# A nanobody against the small subunit of exodeoxyribonuclease 7

The target is the small subunit of exodeoxyribonuclease 7 from Actinomycetes, or possibly one domain of it. The binding site runs along helices, with a hydrophobic patch bordered by acidic side chains.

Target sequence: MATDPQPDQEQTDVADLSYEEARQELIELVARLEGGQAGLEESMRLWQRGEALAAHCEAWLDKAEASLGSEGTSEE

Starting nanobody: QLQLVESGGGLVQAGGSLRLSCTASGSRSPGGWFRQGPGKEREFVAYIRGSRGSAYYADSVKGRFTISRDNAKNTLYLQMNSLKSEDTAVYYCAALGSDPDEPPVWGKGTRVTVSS

Folding the sequences together gives this model.
Amino acid sequence: MATDPQPDQEQTDVADLSYEEARQELIELVARLEGGQAGLEESMRLWQRGEALAAHCEAWLDKAEASLGSEGTSEE
Amino acid sequence: QLQLVESGGGLVQAGGSLRLSCTASGSRSPGGWFRQGPGKEREFVAYIRGSRGSAYYADSVKGRFTISRDNAKNTLYLQMNSLKSEDTAVYYCAALGSDPDEPPVWGKGTRVTVSS
């Protein structure tokens, strides 16, 4: 039985996003938060996820820098 | 155990400036400011990401407010310039954990009144 709640009610885990996906979601999420249309509950959810997205983007960039400075294909 | 204590609120003339502080006791660091004006819901004002200092602002305060953090003091600041009567509100700081399952913690608020 299908319902009409949005399909991503459980939110895609940030860890599963590519850099481009995370960056794009962060841009859209920040626009919603800064625009002031979100209620308090949504604003808190947006803030919490925005923190996770930003951390993911930072970690991805750090890993990319390490790969450029090393073999980048080491098995681990 | 985590407590957030805001300070620095008060009465200020329109066009003036005021600096709010939020000091945390505990392991979590505050990262955001919200405010509640008369007859309104609490709304987002500003958020700062700690280590890189990326900051985000509600459109209504961009260019006038600056959020910052002093990690040595575990203190979050909000510098408010060019204040308007519309900025009159109780200002709350908030702390989020890095874990999305942790509930946010709010301070008790500090009152800012902007007079003409």
């Amino acid at each position: 039985m299908a319902t009409d709640p949005q399909p991503d009610q459980e939110q895609t885990d940030v860890a599963d996003l590519s850099y481009e996906e995370a960056r794009q979601e962060l841009i859209e999420l920040v626009a919603r938060l800064e625009g002031g249309q979100a209620g308090l509950e949504e604003s808190m959810r947006l803030w919490q996820r925005g923190e996770a997205l930003a951390a993911h983007c930072e970690a991805w960039l750090d890993k990319a820098e390490a790969s450029l400075g090393s073999e980048g294909t080491s098995e681990e | 155990q985590l407590q957030l204590v805001e300070s620095g609120g008060g009465l200020v003339q329109a066009g003036g400036s005021l600096r709010l502080s939020c000091t945390a006791s505990g392991s979590r660091s505050p990262g955001g400011w919200f405010r509640q004006g008369p007859g309104k819901e609490r709304e987002f004002v500003a958020y700062i990401r700690g280590s890189r200092g990326s900051a985000y602002y509600a459109d209504s305060v961009k260019g006038r407010f600056t959020i910052s953090r002093d990690n040595a003091k575990n203190t979050l600041y909000l510098q408010m310039n060019s204040l308007k009567s519309e900025d009159t509100a109780v200002y709350y700081c908030a702390a989020l954990g890095s874990d999305p399952d942790e509930p946010p913690v709010w301070g008790k608020g500090t009152r800012v009144t902007v007079s003409s």

Residues are numbered sequentially along each chain, without an antibody numbering scheme. At the start, the binder's framework covers target Leu33, Leu40, Met44 and Trp47, while binder Arg49 and Arg52 reach toward target Glu51, Glu58 and Asp62.

Every structure here, and every gain, loss or tie, is estimated by computation rather than measured. Each candidate is built on and compared with the baseline, the best design so far.

## Around target Trp47 and the acidic helix face

What does the triple swap Arg52→Lys/Tyr56→Phe/Ala94→Ser do to the starting binder?

Result: Predicted binding is about the same, and the baseline stays. Lys52 gives up arginine's packing against target Glu58 and its salt bridge to Asp62. Phe56 still meets target Val30 and adds Glu34, while Ser94 sits against target Trp47 as alanine does. The swaps could be individually neutral or could offset one another.

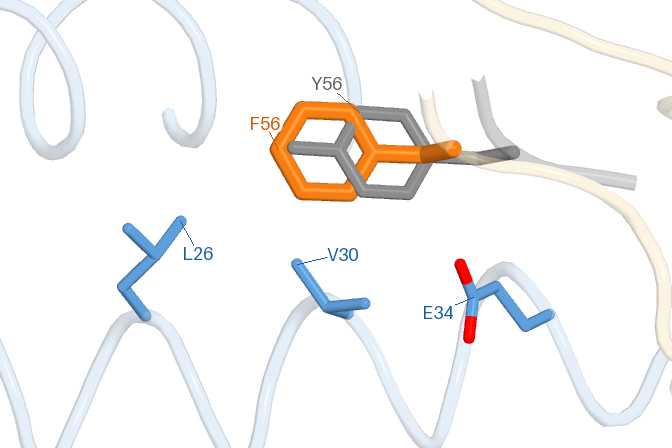
Tyr56→Phe near target Leu26, Val30 and Glu34, with the old side chain gray, the new one orange and target residues blue. Here and below, any dashes link polar atoms that lie close in one sampled model; some don't hold up in repeat predictions, and the text doesn't count them.

What if a binder glycine acquires an acidic side chain, through Gly31→Glu?

Result: This candidate is less likely to bind, by the model, and is set aside. Gly31 only grazes target Trp47. With glutamate there, the binder cannot be placed reliably, so there are no new contacts to explain the loss.

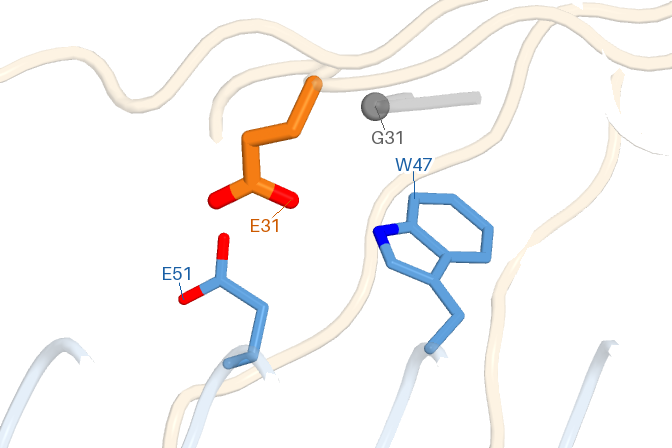
Gly31→Glu beside target Trp47 and Glu51.

How does the binder respond to trading a charge for a ring, with Arg49→Tyr?

Result: Predicted binding is essentially unchanged, so arginine remains. Arg49 lies against target Glu51, Ala54 and Ala55 and forms salt bridges with Glu51 and Glu58. Tyrosine loses the bridges and contacts target Leu26, Gly50, Glu51 and Ala54, suggesting that packing can stand in for charge pairing here.

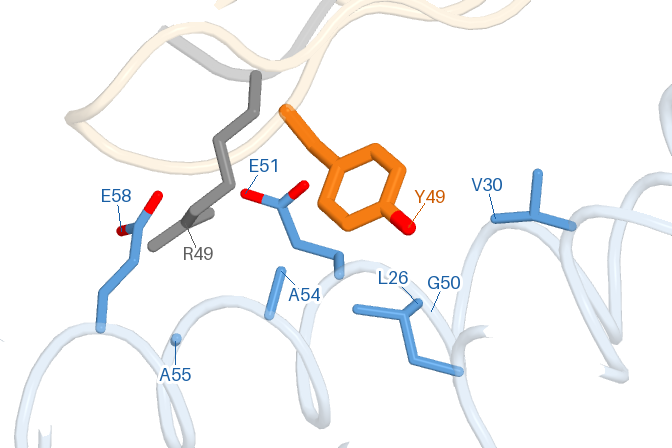
Arg49→Tyr among target Leu26, Gly50, Glu51, Ala54 and Glu58.

What does Arg52→Lys do alone?

Result: The model finds binding about as likely as before, and the swap is not kept. The binder again loses this position's contacts with target Glu58 and Asp62, and lysine finds no lasting partner. That salt bridge appears to contribute little, perhaps because water competes for the charges.

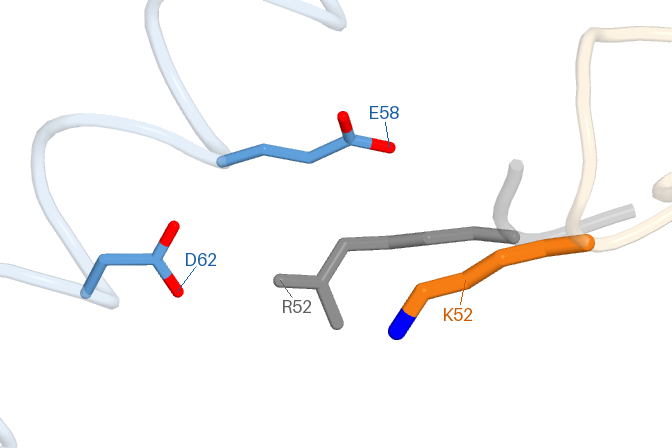
Arg52→Lys near target Glu58 and Asp62.

And an aliphatic side chain at binder position 49, through Arg49→Leu?

Result: Predicted binding is improved, and this becomes the baseline. Leucine gives up the salt bridges and rests against target Gly50, Glu51 and Ala54. Nearby, the backbones of binder Gly50 and Ser51 gain hydrogen bonds to target Glu51 and Glu58, respectively, while binder Tyr47 leaves target Glu51 and picks up Leu33.

Glycine and alanine leave a shallow, nonpolar spot on a helix. Leucine may fit it more neatly than arginine or tyrosine, letting the neighbouring backbone settle against the target.

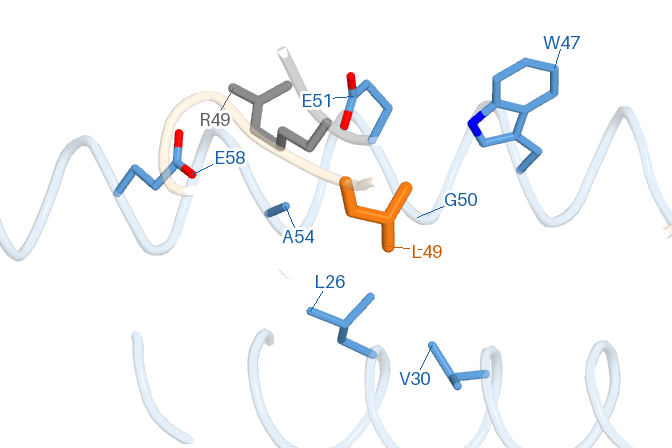
Arg49→Leu among target Gly50, Glu51, Ala54 and Glu58.

## The binder's loops and the helix they face

What follows when the first and third binding loops change together, in Pro30→Ser/Asp101→Gly/Pro104→Val?

Result: The candidate is more likely to bind, by the model, and all three swaps carry forward. Where Pro30 has no stable contact, Ser30 hydrogen-bonds to target Trp47 and touches Glu51. Val104 keeps proline's contact with target Met44 and adds Trp47. Position 101 has no lasting partner either way, though binder Glu102 gains a backbone hydrogen bond to target Gln48. Fuller engagement of the tryptophan is a plausible cause, but no single swap can take the credit.

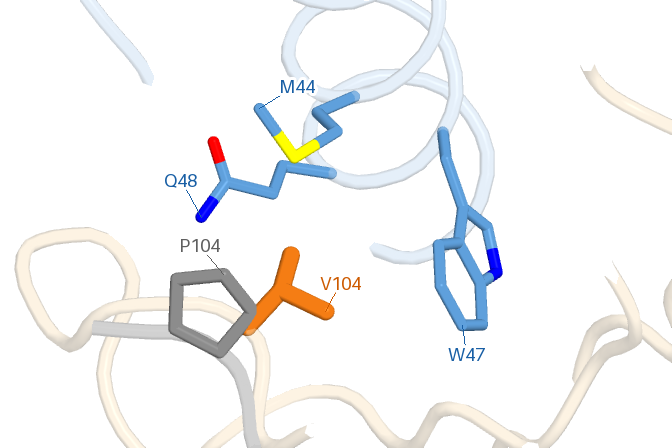
Pro104→Val beside target Met44, Trp47 and Gln48.

How does Ser30→Asn/Gly31→Arg/Leu49→Asp fare?

Result: Predicted binding is sharply reduced, and the baseline stands. No dependable arrangement of the complex emerges. The swaps replace the serine bonded to target Trp47, enlarge the glycine next to it, and put an acid where leucine meets target Gly50 and Glu51. Repulsion from Glu51 is one possibility, but the three effects cannot be separated.

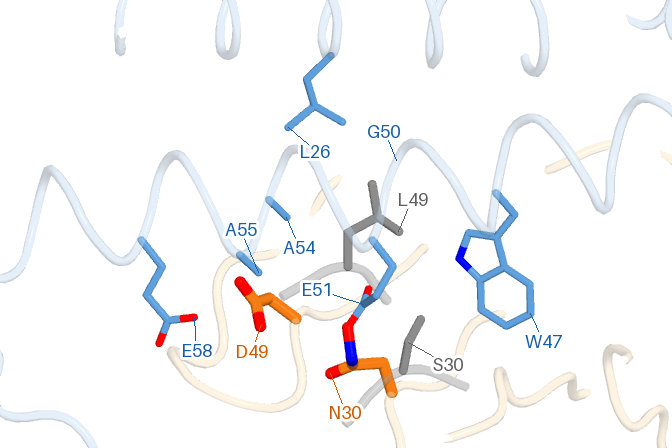
Leu49→Asp and Ser30→Asn near target Trp47, Gly50, Glu51 and Ala54.

What does Gly31→Glu do on the present baseline?

Result: This time predicted binding holds level, and glycine stays. Both residues merely brush target Trp47. The swap that hurts the starting design is tolerated here, so its effect seems to depend on the rest of the binder.

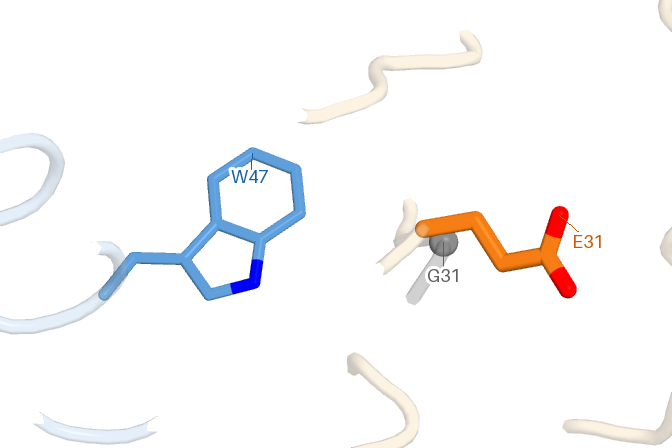
Gly31→Glu beside target Trp47.

What about a longer polar side chain in the binder's second loop, with Ser51→Gln?

Result: By the model, binding is about equally likely, so the baseline is unchanged. Serine hydrogen-bonds to target Glu58 through both side chain and backbone. Glutamine retains only the backbone bond, while binder Leu49 picks up contact with target Ala54. The hydroxyl looks dispensable.

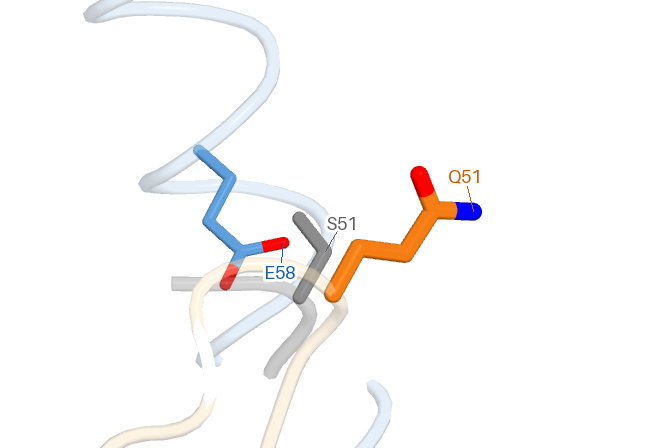
Ser51→Gln next to target Glu58.

Suppose that position carries a negative charge: what does Ser51→Glu do?

Result: There is no appreciable change in predicted binding, and serine is retained. The contacts shift just as they do with glutamine. An acid beside target Glu58 might be expected to repel it, but the backbone bond survives, and the flexible side chain may be able to turn away.

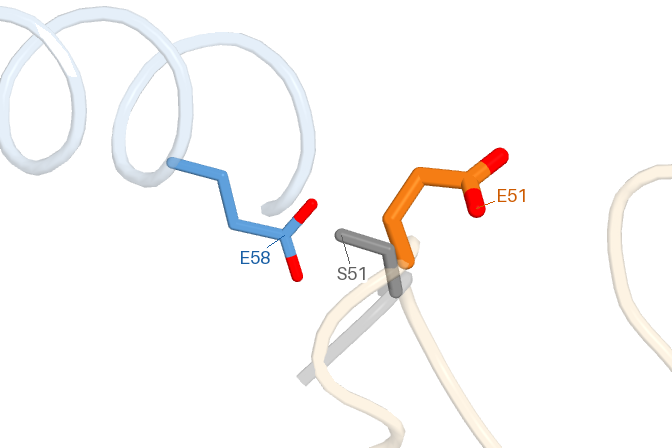
Ser51→Glu next to target Glu58.

## From target Leu33 to the acidic edge

What happens when the binder exchanges an aromatic side chain for an aliphatic one, in Tyr47→Leu?

Result: Predicted binding is greatly improved, giving a new baseline. Both side chains pack against target Leu33 and Trp47, so the contacts alone do not explain the gain. Leucine may fit this hydrophobic surface better, with less bulk and no hydroxyl to accommodate.

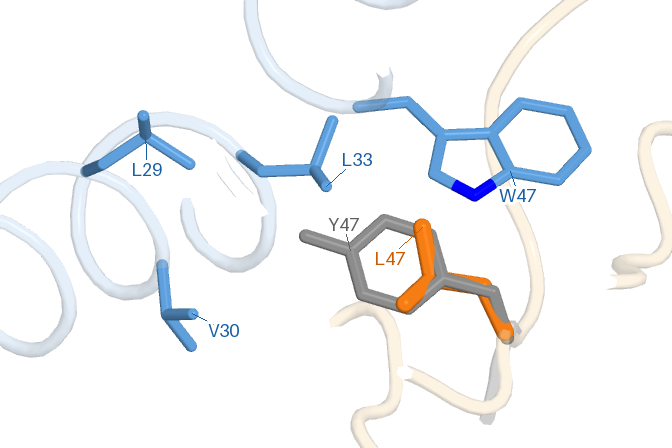
Tyr47→Leu among target Leu29, Val30, Leu33 and Trp47.

What comes of adding a ring to the binder's second loop, with Gly50→Tyr?

Result: The model rates this candidate less likely to bind, and it is dropped. The backbone bond from position 50 to target Glu51 persists, but other contacts suffer. Binder Ser30 loses target Glu51, binder Leu47 loses target Leu33, and binder Ser51 loses its backbone bond to target Glu58. Such scattered losses suggest that the binder shifts to make room.

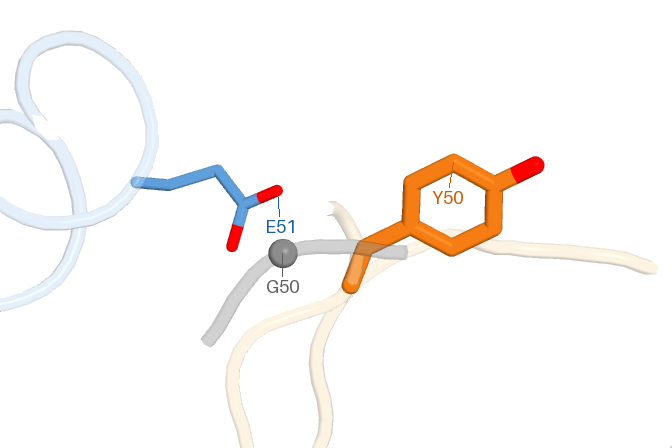
Gly50→Tyr near target Glu51, with the old binder laid onto the new pose.

Binder Arg52 now also reaches target Leu61 and Glu65, so how does Arg52→Lys compare here?

Result: Predicted binding is again about the same, and arginine stays. Lysine keeps the backbone bond and packing with target Glu58 and the salt bridge to Asp62. It lacks arginine's packing against Leu61 and bridge to Glu65, which apparently add little.

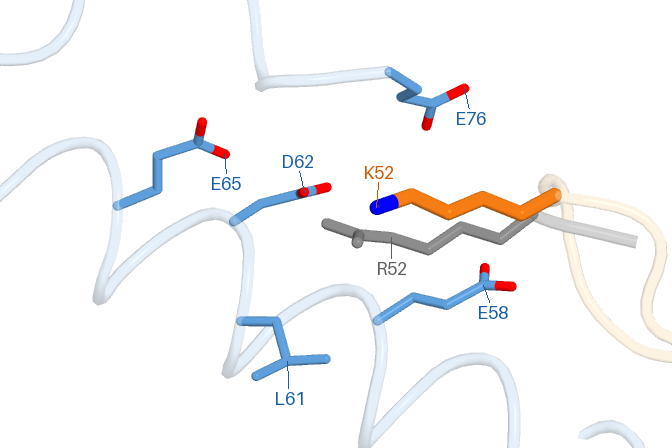
Arg52→Lys near target Glu58, Leu61, Asp62 and Glu65.

How does one branched hydrophobic residue compare with another, in Leu49→Val?

Result: Valine makes binding far less likely, by the model, so leucine remains. Val49 touches target Glu51 but no longer Gly50, and binder Leu47 loses target Leu33. A new hydrogen bond from binder Ser30 to target Glu51 does not compensate. Valine is shorter and branches closer to the backbone, so reach and shape probably matter as well as hydrophobicity.

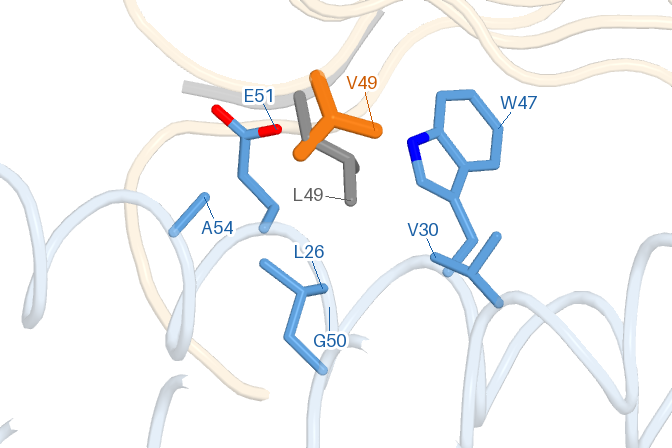
Leu49→Val among target Trp47, Gly50, Glu51 and Ala54.

## Along the target helix from Met44 to Asp62

What does Pro100→Leu do in the binder's third loop?

Result: It leaves predicted binding much as it is and is not adopted. Although Pro100 touches target Gln48 in the starting design, neither residue holds a consistent contact on this baseline, which fits the neutral outcome.

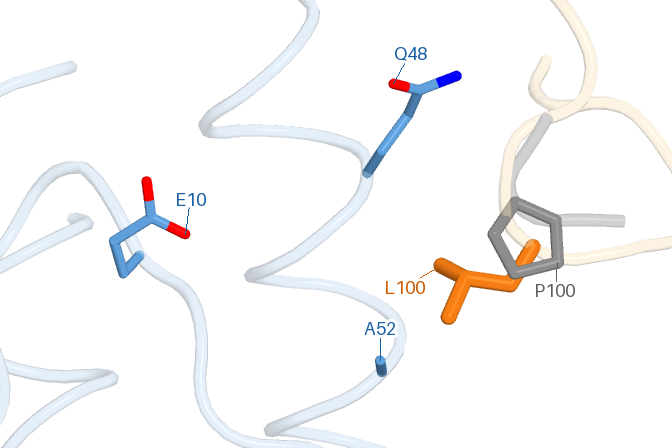
Pro100→Leu with target Glu10, Gln48 and Ala52.

What if three binder side chains grow at once, in Ser30→Tyr/Ser51→Arg/Ala95→Leu?

Result: Predicted binding is strongly reduced, and none is kept. Arg51 gains salt bridges to target Glu58 and Asp62, but Tyr30 loses serine's hydrogen bond to target Trp47 and only skims that residue and Glu51. Position 95 remains at the fringe of Trp47, and binder Glu102 loses its backbone bond to target Gln48. Whichever swap is responsible, the added charge pairs do not rescue the candidate.

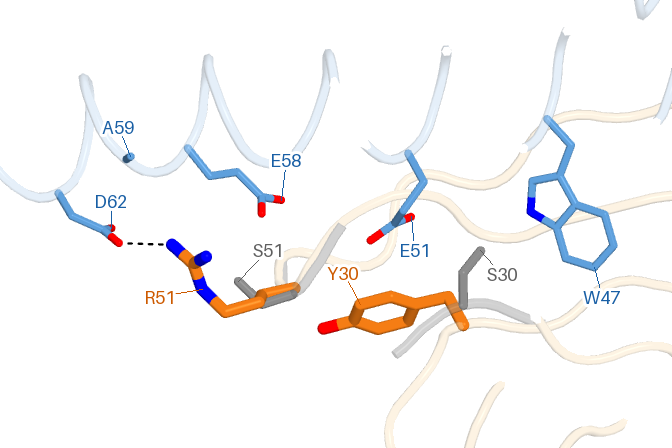
Ser51→Arg and Ser30→Tyr near target Trp47, Glu51, Glu58 and Asp62.

How does the binder fare with three starting residues restored, in Ser30→Pro/Leu47→Tyr/Val104→Pro?

Result: It is much less likely to bind, by the model, and the baseline holds. Pro30 loses serine's contacts with target Trp47 and Glu51, and Pro104 keeps target Met44 but loses Trp47. Binder Glu41 also lets go of target Leu40. Tyr47 has the same partners as leucine, though the earlier single swap suggests that it accounts for some of the drop.

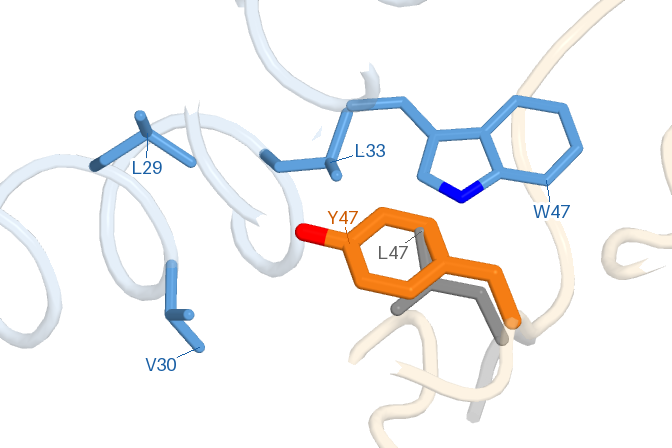
Leu47→Tyr among target Leu29, Val30, Leu33 and Trp47.

What does a ring without a hydroxyl do at binder position 50, through Gly50→Phe?

Result: Predicted binding is reduced, and glycine stays. Phe50 loses the backbone bond to target Glu51 and hardly contacts it, while binder Ser51 loses its hydrogen bonds to target Glu58. Since tyrosine also does worse, bulk or the loss of glycine's backbone freedom is a likelier cause than the hydroxyl.

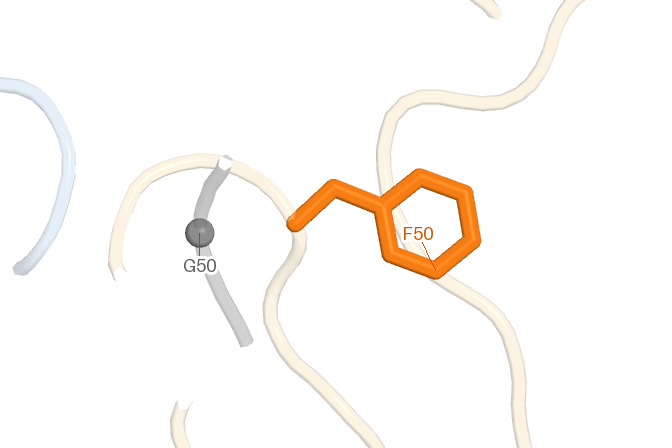
Gly50→Phe with the old binder laid onto the new pose and no target residue close enough to draw.

## The whole interface

The best design carries Pro30→Ser/Tyr47→Leu/Arg49→Leu/Asp101→Gly/Pro104→Val. Its predicted binding is greatly improved over the start, and its interface is modelled with confidence.

Final sequence: QLQLVESGGGLVQAGGSLRLSCTASGSRSSGGWFRQGPGKEREFVALILGSRGSAYYADSVKGRFTISRDNAKNTLYLQMNSLKSEDTAVYYCAALGSDPGEPVVWGKGTRVTVSS

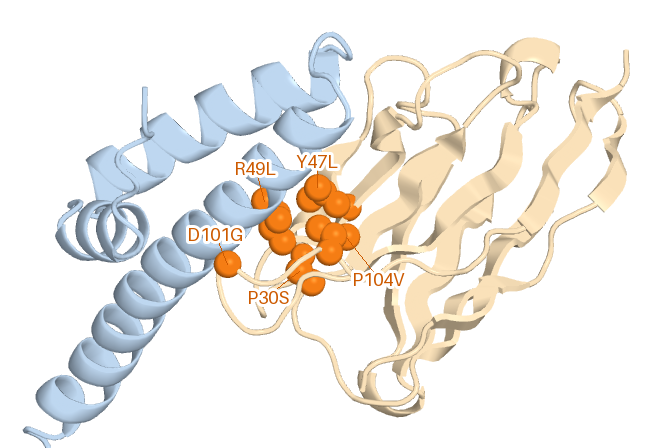
The final complex, with the target pale blue, the binder pale orange and side chains that differ from the start as orange spheres.

So what does this target want? The predictions favor close-fitting nonpolar side chains, most clearly leucine at binder position 47, against target Leu33 and Trp47, and leucine at 49, against target Gly50 and Glu51. They also favor binder Ser30 and Val104 around target Trp47, although these are supported only as a group with Gly101. Binder Phe34, Phe44, Leu96 and Trp106 complete the hydrophobic cover, with no alternatives tested.

Along the acidic face, the predictions favor glycine at binder position 50 and backbone hydrogen bonds to target Glu51 and Glu58. Side-chain charge seems less important there: binder position 51 accepts serine, glutamine or glutamate, and 52 accepts arginine or lysine. By the model, the things to avoid are aromatic rings at binder position 50, valine at 49, tyrosine at 47, and combinations that give up contacts with target Trp47, even when they bring new salt bridges.